# Editing a nanobody against a Tox-ART-HYD1 protein

The target is a Tox-ART-HYD1 domain-containing protein from Streptosporangiales.

Target sequence: MPARLWHYTDEQGQRSILESRCLLPSLKDGNPKDARYGDGQYLSDVHPGTMSAAQLARCFVRVPWLSSRFTHYIEVDVTGLELVLCRRHVILVPGREPLALEGRIVCWGVNEWLGT

Starting nanobody, numbered sequentially: QVQLVESGGGSVQAGGSLRLSCAASGYTDSIEYMGWFRQAPGKEREGVAALNLGSGSTYYADSVKGRFTVSLDNAKNTVYLQMNSLKPEDTALYYCAATEKGRGHTSSMDVDIYWGQGTQVTVSA

This is the structural model for those sequences.
Amino acid sequence: MPARLWHYTDEQGQRSILESRCLLPSLKDGNPKDARYGDGQYLSDVHPGTMSAAQLARCFVRVPWLSSRFTHYIEVDVTGLELVLCRRHVILVPGREPLALEGRIVCWGVNEWLGT
Amino acid sequence: QVQLVESGGGSVQAGGSLRLSCAASGYTDSIEYMGWFRQAPGKEREGVAALNLGSGSTYYADSVKGRFTVSLDNAKNTVYLQMNSLKPEDTALYYCAATEKGRGHTSSMDVDIYWGQGTQVTVSA
């Protein structure tokens, strides 16, 4: 069970999450194409700096023009949370409630791809 | 809800041209990108071209750069895909797609995508 996972987002999303100290769930009944693997918060085990924003877009959503959504990250302590592996690099914290991030935010930043 | 209506598909010989149209209706204020995917038999659906409705920025797959052009008619909420110098490998079912603006507070690793029903493009040798 991993202790740390990453939420990838854009600058505005990062700011909003840090200000509210919560991560809202993706819910199927709000938009049927949200929550593709079920209701909850979607996180990744991809470490910041190991994939470009374009690679993340291909990996997470398979829509190559959405790289601008994956420019920033928040590292989250997921200790004690139920985790569901949805597919490679995509992990779900199942539920319909906001995930409180008090005491769970480890760090945050810009996803600066180091290249290979 | 957003509804997408495609038109313009058909059959053409290699080297020919086609123009696809996709008209959007409904709650279109939330749309960030409109674009095109295609799926050939036995292959995965792939992104072809897209346009950011606010900035005008475009995306093209490497396989279509220089041959395909995406454009927008704001007055009609309609996106066009001009396909020139068509090749047999361009044969596929083409789907219009609209992606909504991100929601900051939710998992941005899911994407709100609206799909059209698809229009067939067939390119003969």

All structures, and all judgments of stronger, weaker or unchanged binding, are computed rather than measured.

## Round 1: Y to D at position 33, E to S at 100, K to Y at 101

The starting nanobody is the first reference. Its Y33, in CDR1, rests against target W65 and L66. In CDR3, E100 makes a backbone hydrogen bond to target R69, which K101 grazes.

With these edits, the binder's predicted hold loosens. No reliable pose emerges, but aspartate is plausibly a poor substitute for a ring beside nonpolar residues.

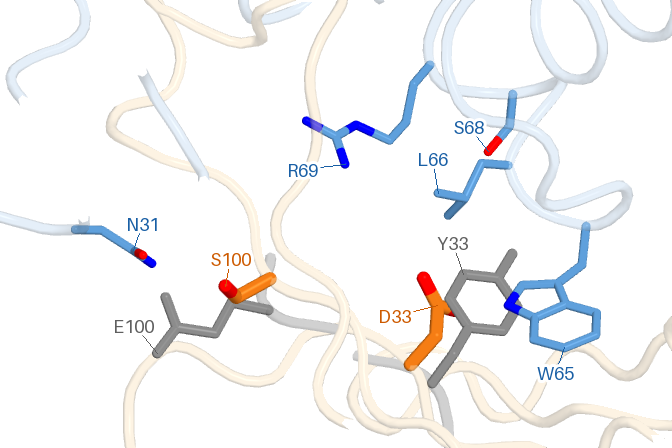
Y to D at position 33 and E to S at 100 (old side chains gray, new orange), with target W65, L66 and R69 (blue). Each close-up shows one of several predicted models, with close polar atoms joined by dashes; the text counts only contacts that most of the models share.

## Round 2: Y to A at position 33, S to N at 108, D to L at 110

Binder Y33 covers target W65 and L66. In CDR3, S108 skims target Y8 and F70, and D110 meets target D34.

In binding, the variant is presumably inferior to the reference. Its placement is uncertain; losing the Y33 ring is again a possible cause.

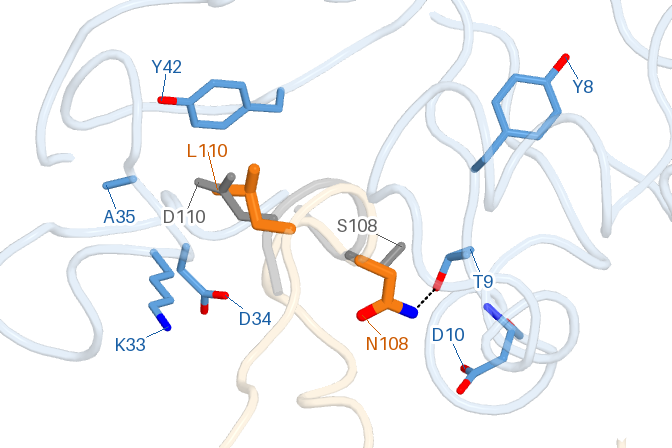
D to L at position 110 and S to N at 108, with target Y8, D34 and Y42.

## Round 3: T to V at position 106, S to L at 108, D to A at 112

Binder T106 and S108 brush target H7, while D112 hydrogen-bonds to target N31 near the like-charged D34.

Little effect on affinity is expected, and the reference stays. V106 settles against target L24 and S26, and L108 against target Y42, L43 and F60. The added packing may only offset the lost N31 bond.

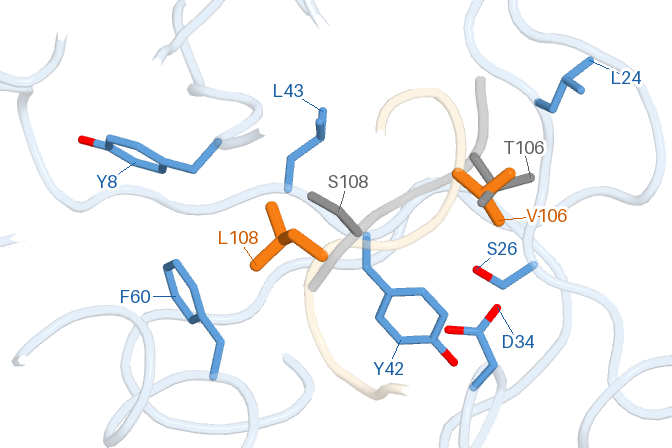
S to L at position 108 and T to V at 106, with target L24, Y42 and F60.

## Round 4: Y to F at position 33, Y to M at 59

Both tyrosines contact target W65, and Y59, in CDR2, also meets target P64.

The pair is predicted to be strongly affinity-reducing. No dependable structure results, and either the Y33 hydroxyl or the Y59 ring could be responsible.

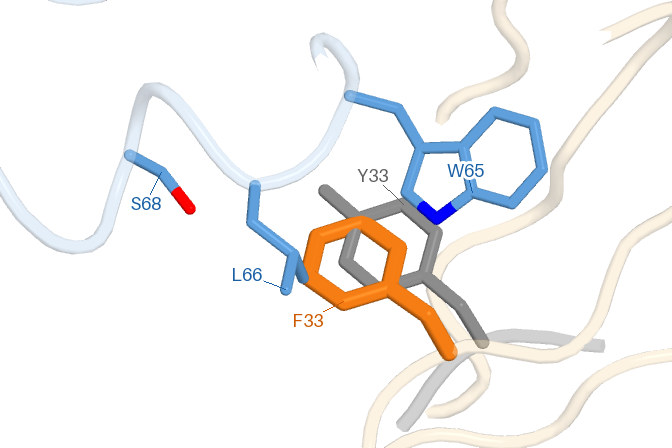
Y to F at position 33, with target W65 and L66.

## Round 5: T to I at position 99, G to H at 104, D to H at 110

In CDR3, T99 grazes target W65 and L66, G104 skims target G13, and D110 meets target D34.

The result is a probable wash and is not kept. I99 packs against target W65 and L66, H104 hydrogen-bonds to target Q12, and H110 stays by target D34. These contacts do not explain the lack of gain.

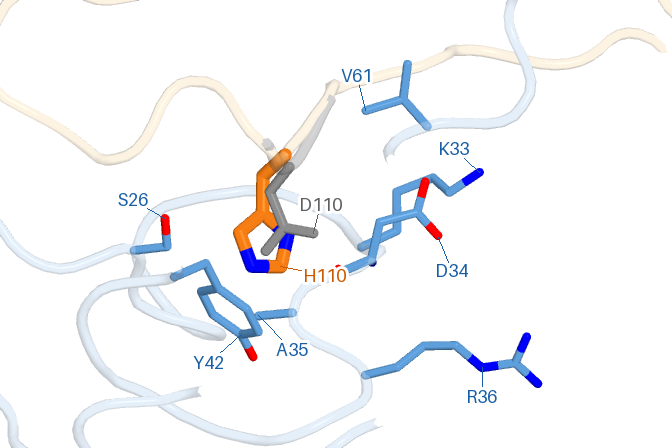
D to H at position 110, with target D34 and R36.

## Round 6: G to E at position 35, Y to L at 59, S to F at 107

Binder G35 just reaches target W65, Y59 lies against it, and S107 brushes target L24, Q41 and Y42.

The modelled hold loosens greatly, with no trustworthy pose. Bulky replacements for two small residues may crowd the interface.

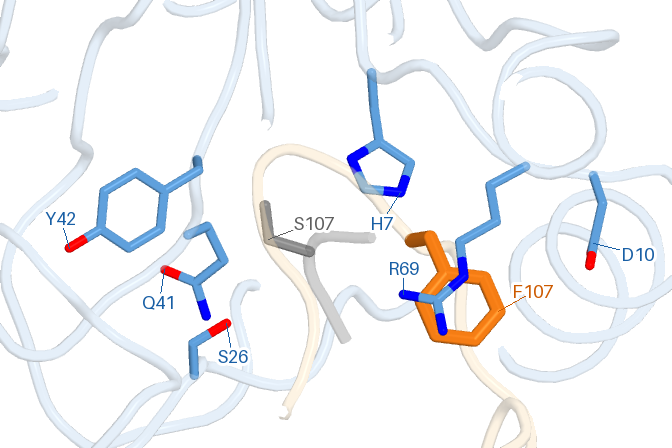
S to F at position 107, laid onto the reference pose, with target H7, Q41 and Y42.

## Round 7: G to A at position 102, D to N at 112

Binder G102 grazes target R69, and D112 bonds to target N31 near D34.

These edits presumably make the binder superior, and it becomes the reference. A102 still only grazes target R69, while N112 hydrogen-bonds to target R36. Relief of charge repulsion may help, but alanine also removed that charge in round 3 without net gain, so the new bond may matter.

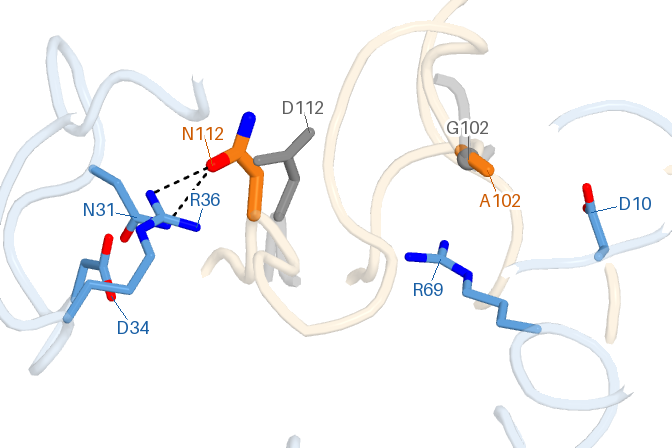
D to N at position 112 and G to A at 102, with target D34, R36 and R69.

## Round 8: G to V at position 35, S to N at 107, I to Q at 113

All three make light contact: G35 with target W65, S107 with target S26 and Y42, and I113 with target N31 and V63.

The expected effect on affinity is severely detrimental. The pose is unresolved; limited room at 35 or 107 would again fit.

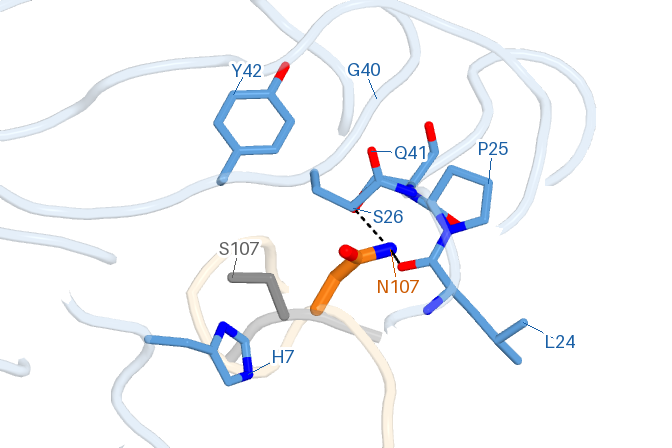
S to N at position 107, with target H7, S26 and Y42.

## Round 9: T to S at position 106, M to S at 109, I to A at 113

Binder M109 nestles against target Y42, L43 and F60. T106 skims target L24, and I113 target V63.

This set is computed to be sharply affinity-reducing. No reliable complex forms, possibly because serine leaves the aromatic surface under M109 uncovered.

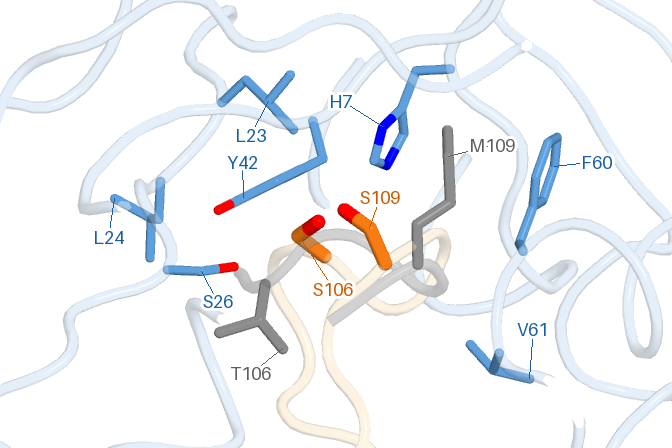
M to S at position 109 and T to S at 106, with target L24, Y42 and F60.

## Round 10: T to I at position 99, D to P at 110

Binder T99 brushes target W65. D110 now forms a salt bridge with target R36, close to the like-charged D34.

The pair is a probable impairment. I99 meets target W65 and P110 target Y42, but the salt bridge disappears and framework F37 leaves target P64. Those losses may outweigh the gains in this setting.

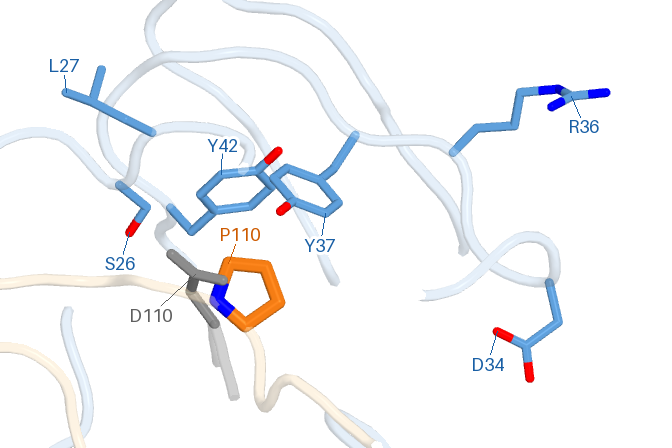
D to P at position 110, with target D34, R36 and Y42.

## Round 11: Y to L at position 59, H to W at 105, S to F at 107

Binder Y59 covers target P64 and W65, H105 rests on target L24, and S107 grazes target Y42.

The predicted hold weakens markedly, leaving no clear pose. Two edits recur from round 6, casting suspicion on them without separating their effects.

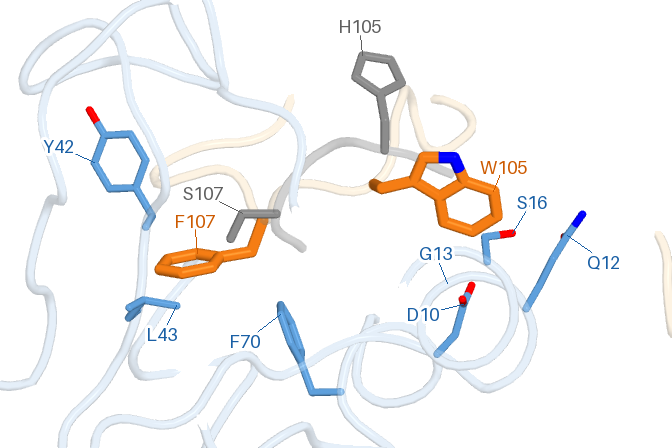
H to W at position 105 and S to F at 107, with target Q12, S16 and Y42.

## Round 12: G to P at position 104, H to G at 105, D to P at 110

Binder G104 skims target G13, H105 touches target L24, and D110 pairs with target R36.

In binding, this variant is presumably superior to the reference, and replaces it. G105 forms a backbone-to-backbone hydrogen bond with target L24, which T106 now packs against and P104 brushes. P110 meets target Y42. Since P110 also appeared in round 10, the difference may lie in a proline-glycine turn that aligns the backbone.

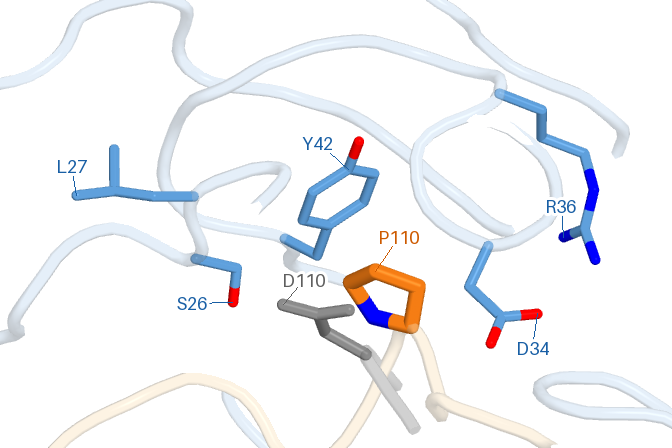
D to P at position 110, with target S26, R36 and Y42.

## Round 13: T to I at position 99, T to V at 106, M to L at 109

Binder T99 grazes target W65 and L66, T106 meets target L24, and M109 lies against target Y42, L43, F60 and V90.

The expected effect on affinity is highly beneficial, and all three edits join the reference. I99 packs against target W65 and L66, and V106 against target L24. L109 contacts target Y42, F60 and F70 and makes a backbone hydrogen bond to S26. Binder S107 adds backbone pairing with target L24.

I99 and V106 brought no net gain in earlier combinations, so leucine or the remodelled loop may be what lets them fit.

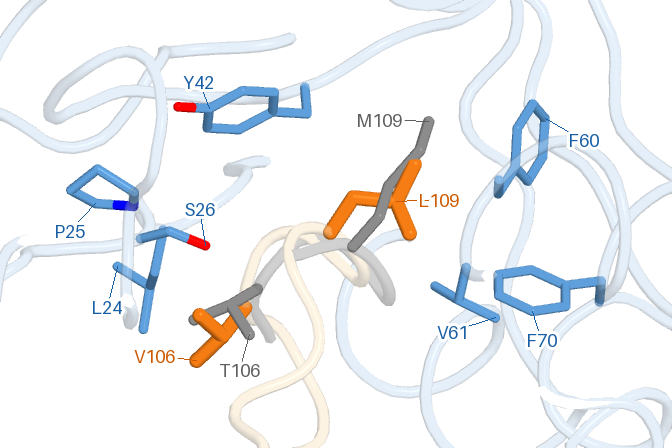
M to L at position 109 and T to V at 106, with target L24, Y42, F60 and F70.

## Round 14: Y to R at position 59, I to L at 99, S to N at 108

Binder Y59 and I99 both contact target W65, and S108 hydrogen-bonds to the backbone of target Y8.

The prediction marks these edits as strongly affinity-reducing. Without a credible pose, disturbed packing around target W65 is only one candidate cause.

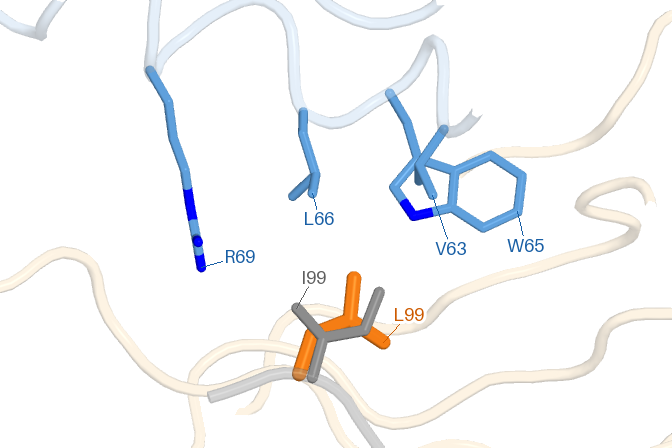
I to L at position 99, with target W65 and L66.

## Round 15: P to Y at position 104, V to M at 106, V to D at 111

Binder P104 rests on target Q12, V106 on target L24, and V111 on target V61 and L66.

A large impairment is probable. Placement is uncertain, but burying aspartate at the nonpolar site of V111 is likely costly.

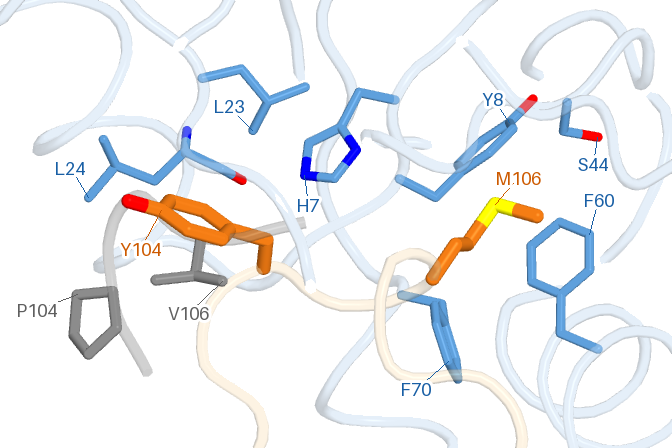
V to M at position 106 and P to Y at 104, laid onto the reference pose, with target H7, L23 and L24.

## Round 16: Y to P at position 33, P to D at 104

Binder Y33 covers target W65 and L66, and P104 meets target Q12.

The computed hold loosens greatly. P33 makes no lasting contact, D104 only skims target Q12, S16 and L24, and S107 leaves target Q41. Both the missing ring and a less rigid loop may contribute.

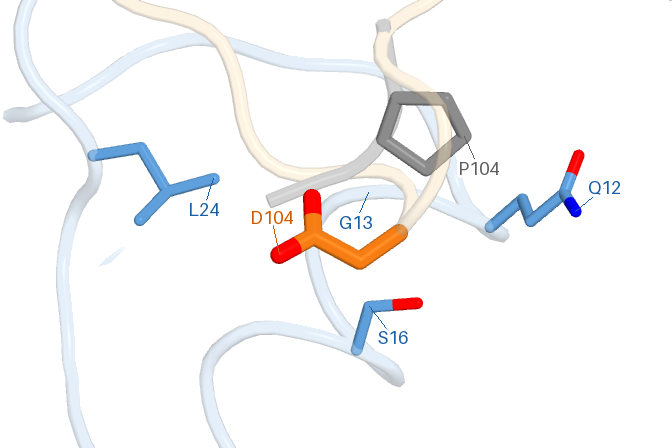
P to D at position 104, with target Q12, S16 and L24.

## Round 17: I to T at position 99, G to N at 105

Binder I99 lies against target W65 and L66, and G105 pairs with the backbone of target L24.

Binding is presumably far inferior to that of the reference. N105 keeps the pairing and adds contacts with target S16, I17 and S20, but T99 makes only glancing contact and L109 loses its bond to target S26. The additions apparently cannot repay those losses.

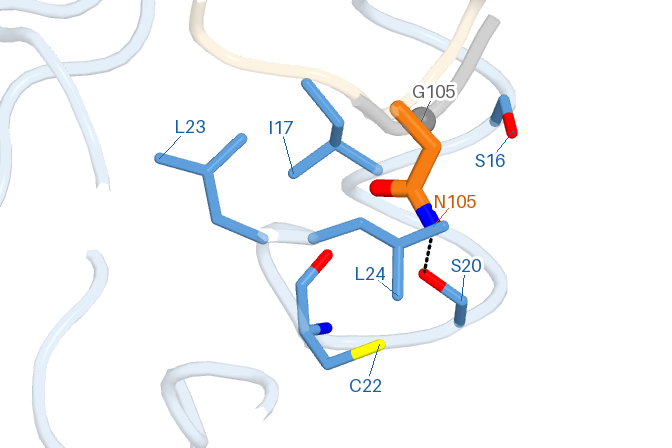
G to N at position 105, with target S16, S20 and L24.

## The final design and the target's preferences

The best design comes from round 13, carries the edits of rounds 7, 12 and 13, and is predicted to bind far better than the start.

Final sequence: QVQLVESGGGSVQAGGSLRLSCAASGYTDSIEYMGWFRQAPGKEREGVAALNLGSGSTYYADSVKGRFTVSLDNAKNTVYLQMNSLKPEDTALYYCAAIEKARPGVSSLPVNIYWGQGTQVTVSA

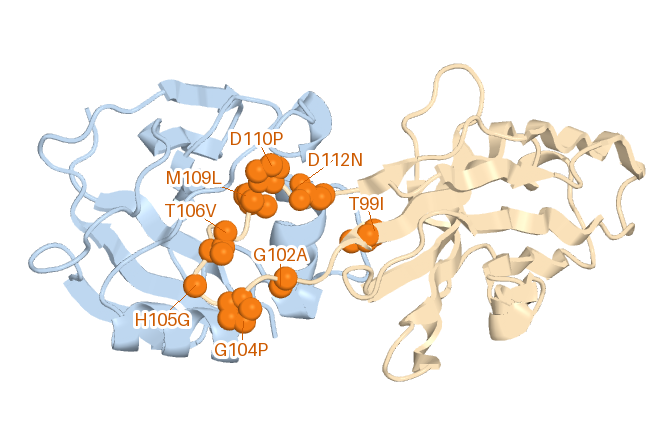
The final complex, with target pale blue, binder pale orange and changed side chains as orange spheres.

The predictions favor aromatic and nonpolar cover for target V61 and V63 to L66, supplied by binder Y33, F37, A50, Y59, I99 and V111. Nearby, the binder's acidic E32 and E44 pair with target R69 and R62, respectively.

They also favor a CDR3 whose backbone pairs with target L24, with proline and glycine at 104 and 105, valine at 106, and small serines at 107 and 108. Leucine at 109 suits target Y42, F60 and F70, and proline at 110 suits target Y42 in this remodelled loop. Neutral asparagine appears preferable at 112.

Because edits always come in groups, individual blame is tentative. Still, the predictions disfavor replacing binder Y33 or Y59, enlarging 35 or 107, and placing polar side chains at 109 or 111.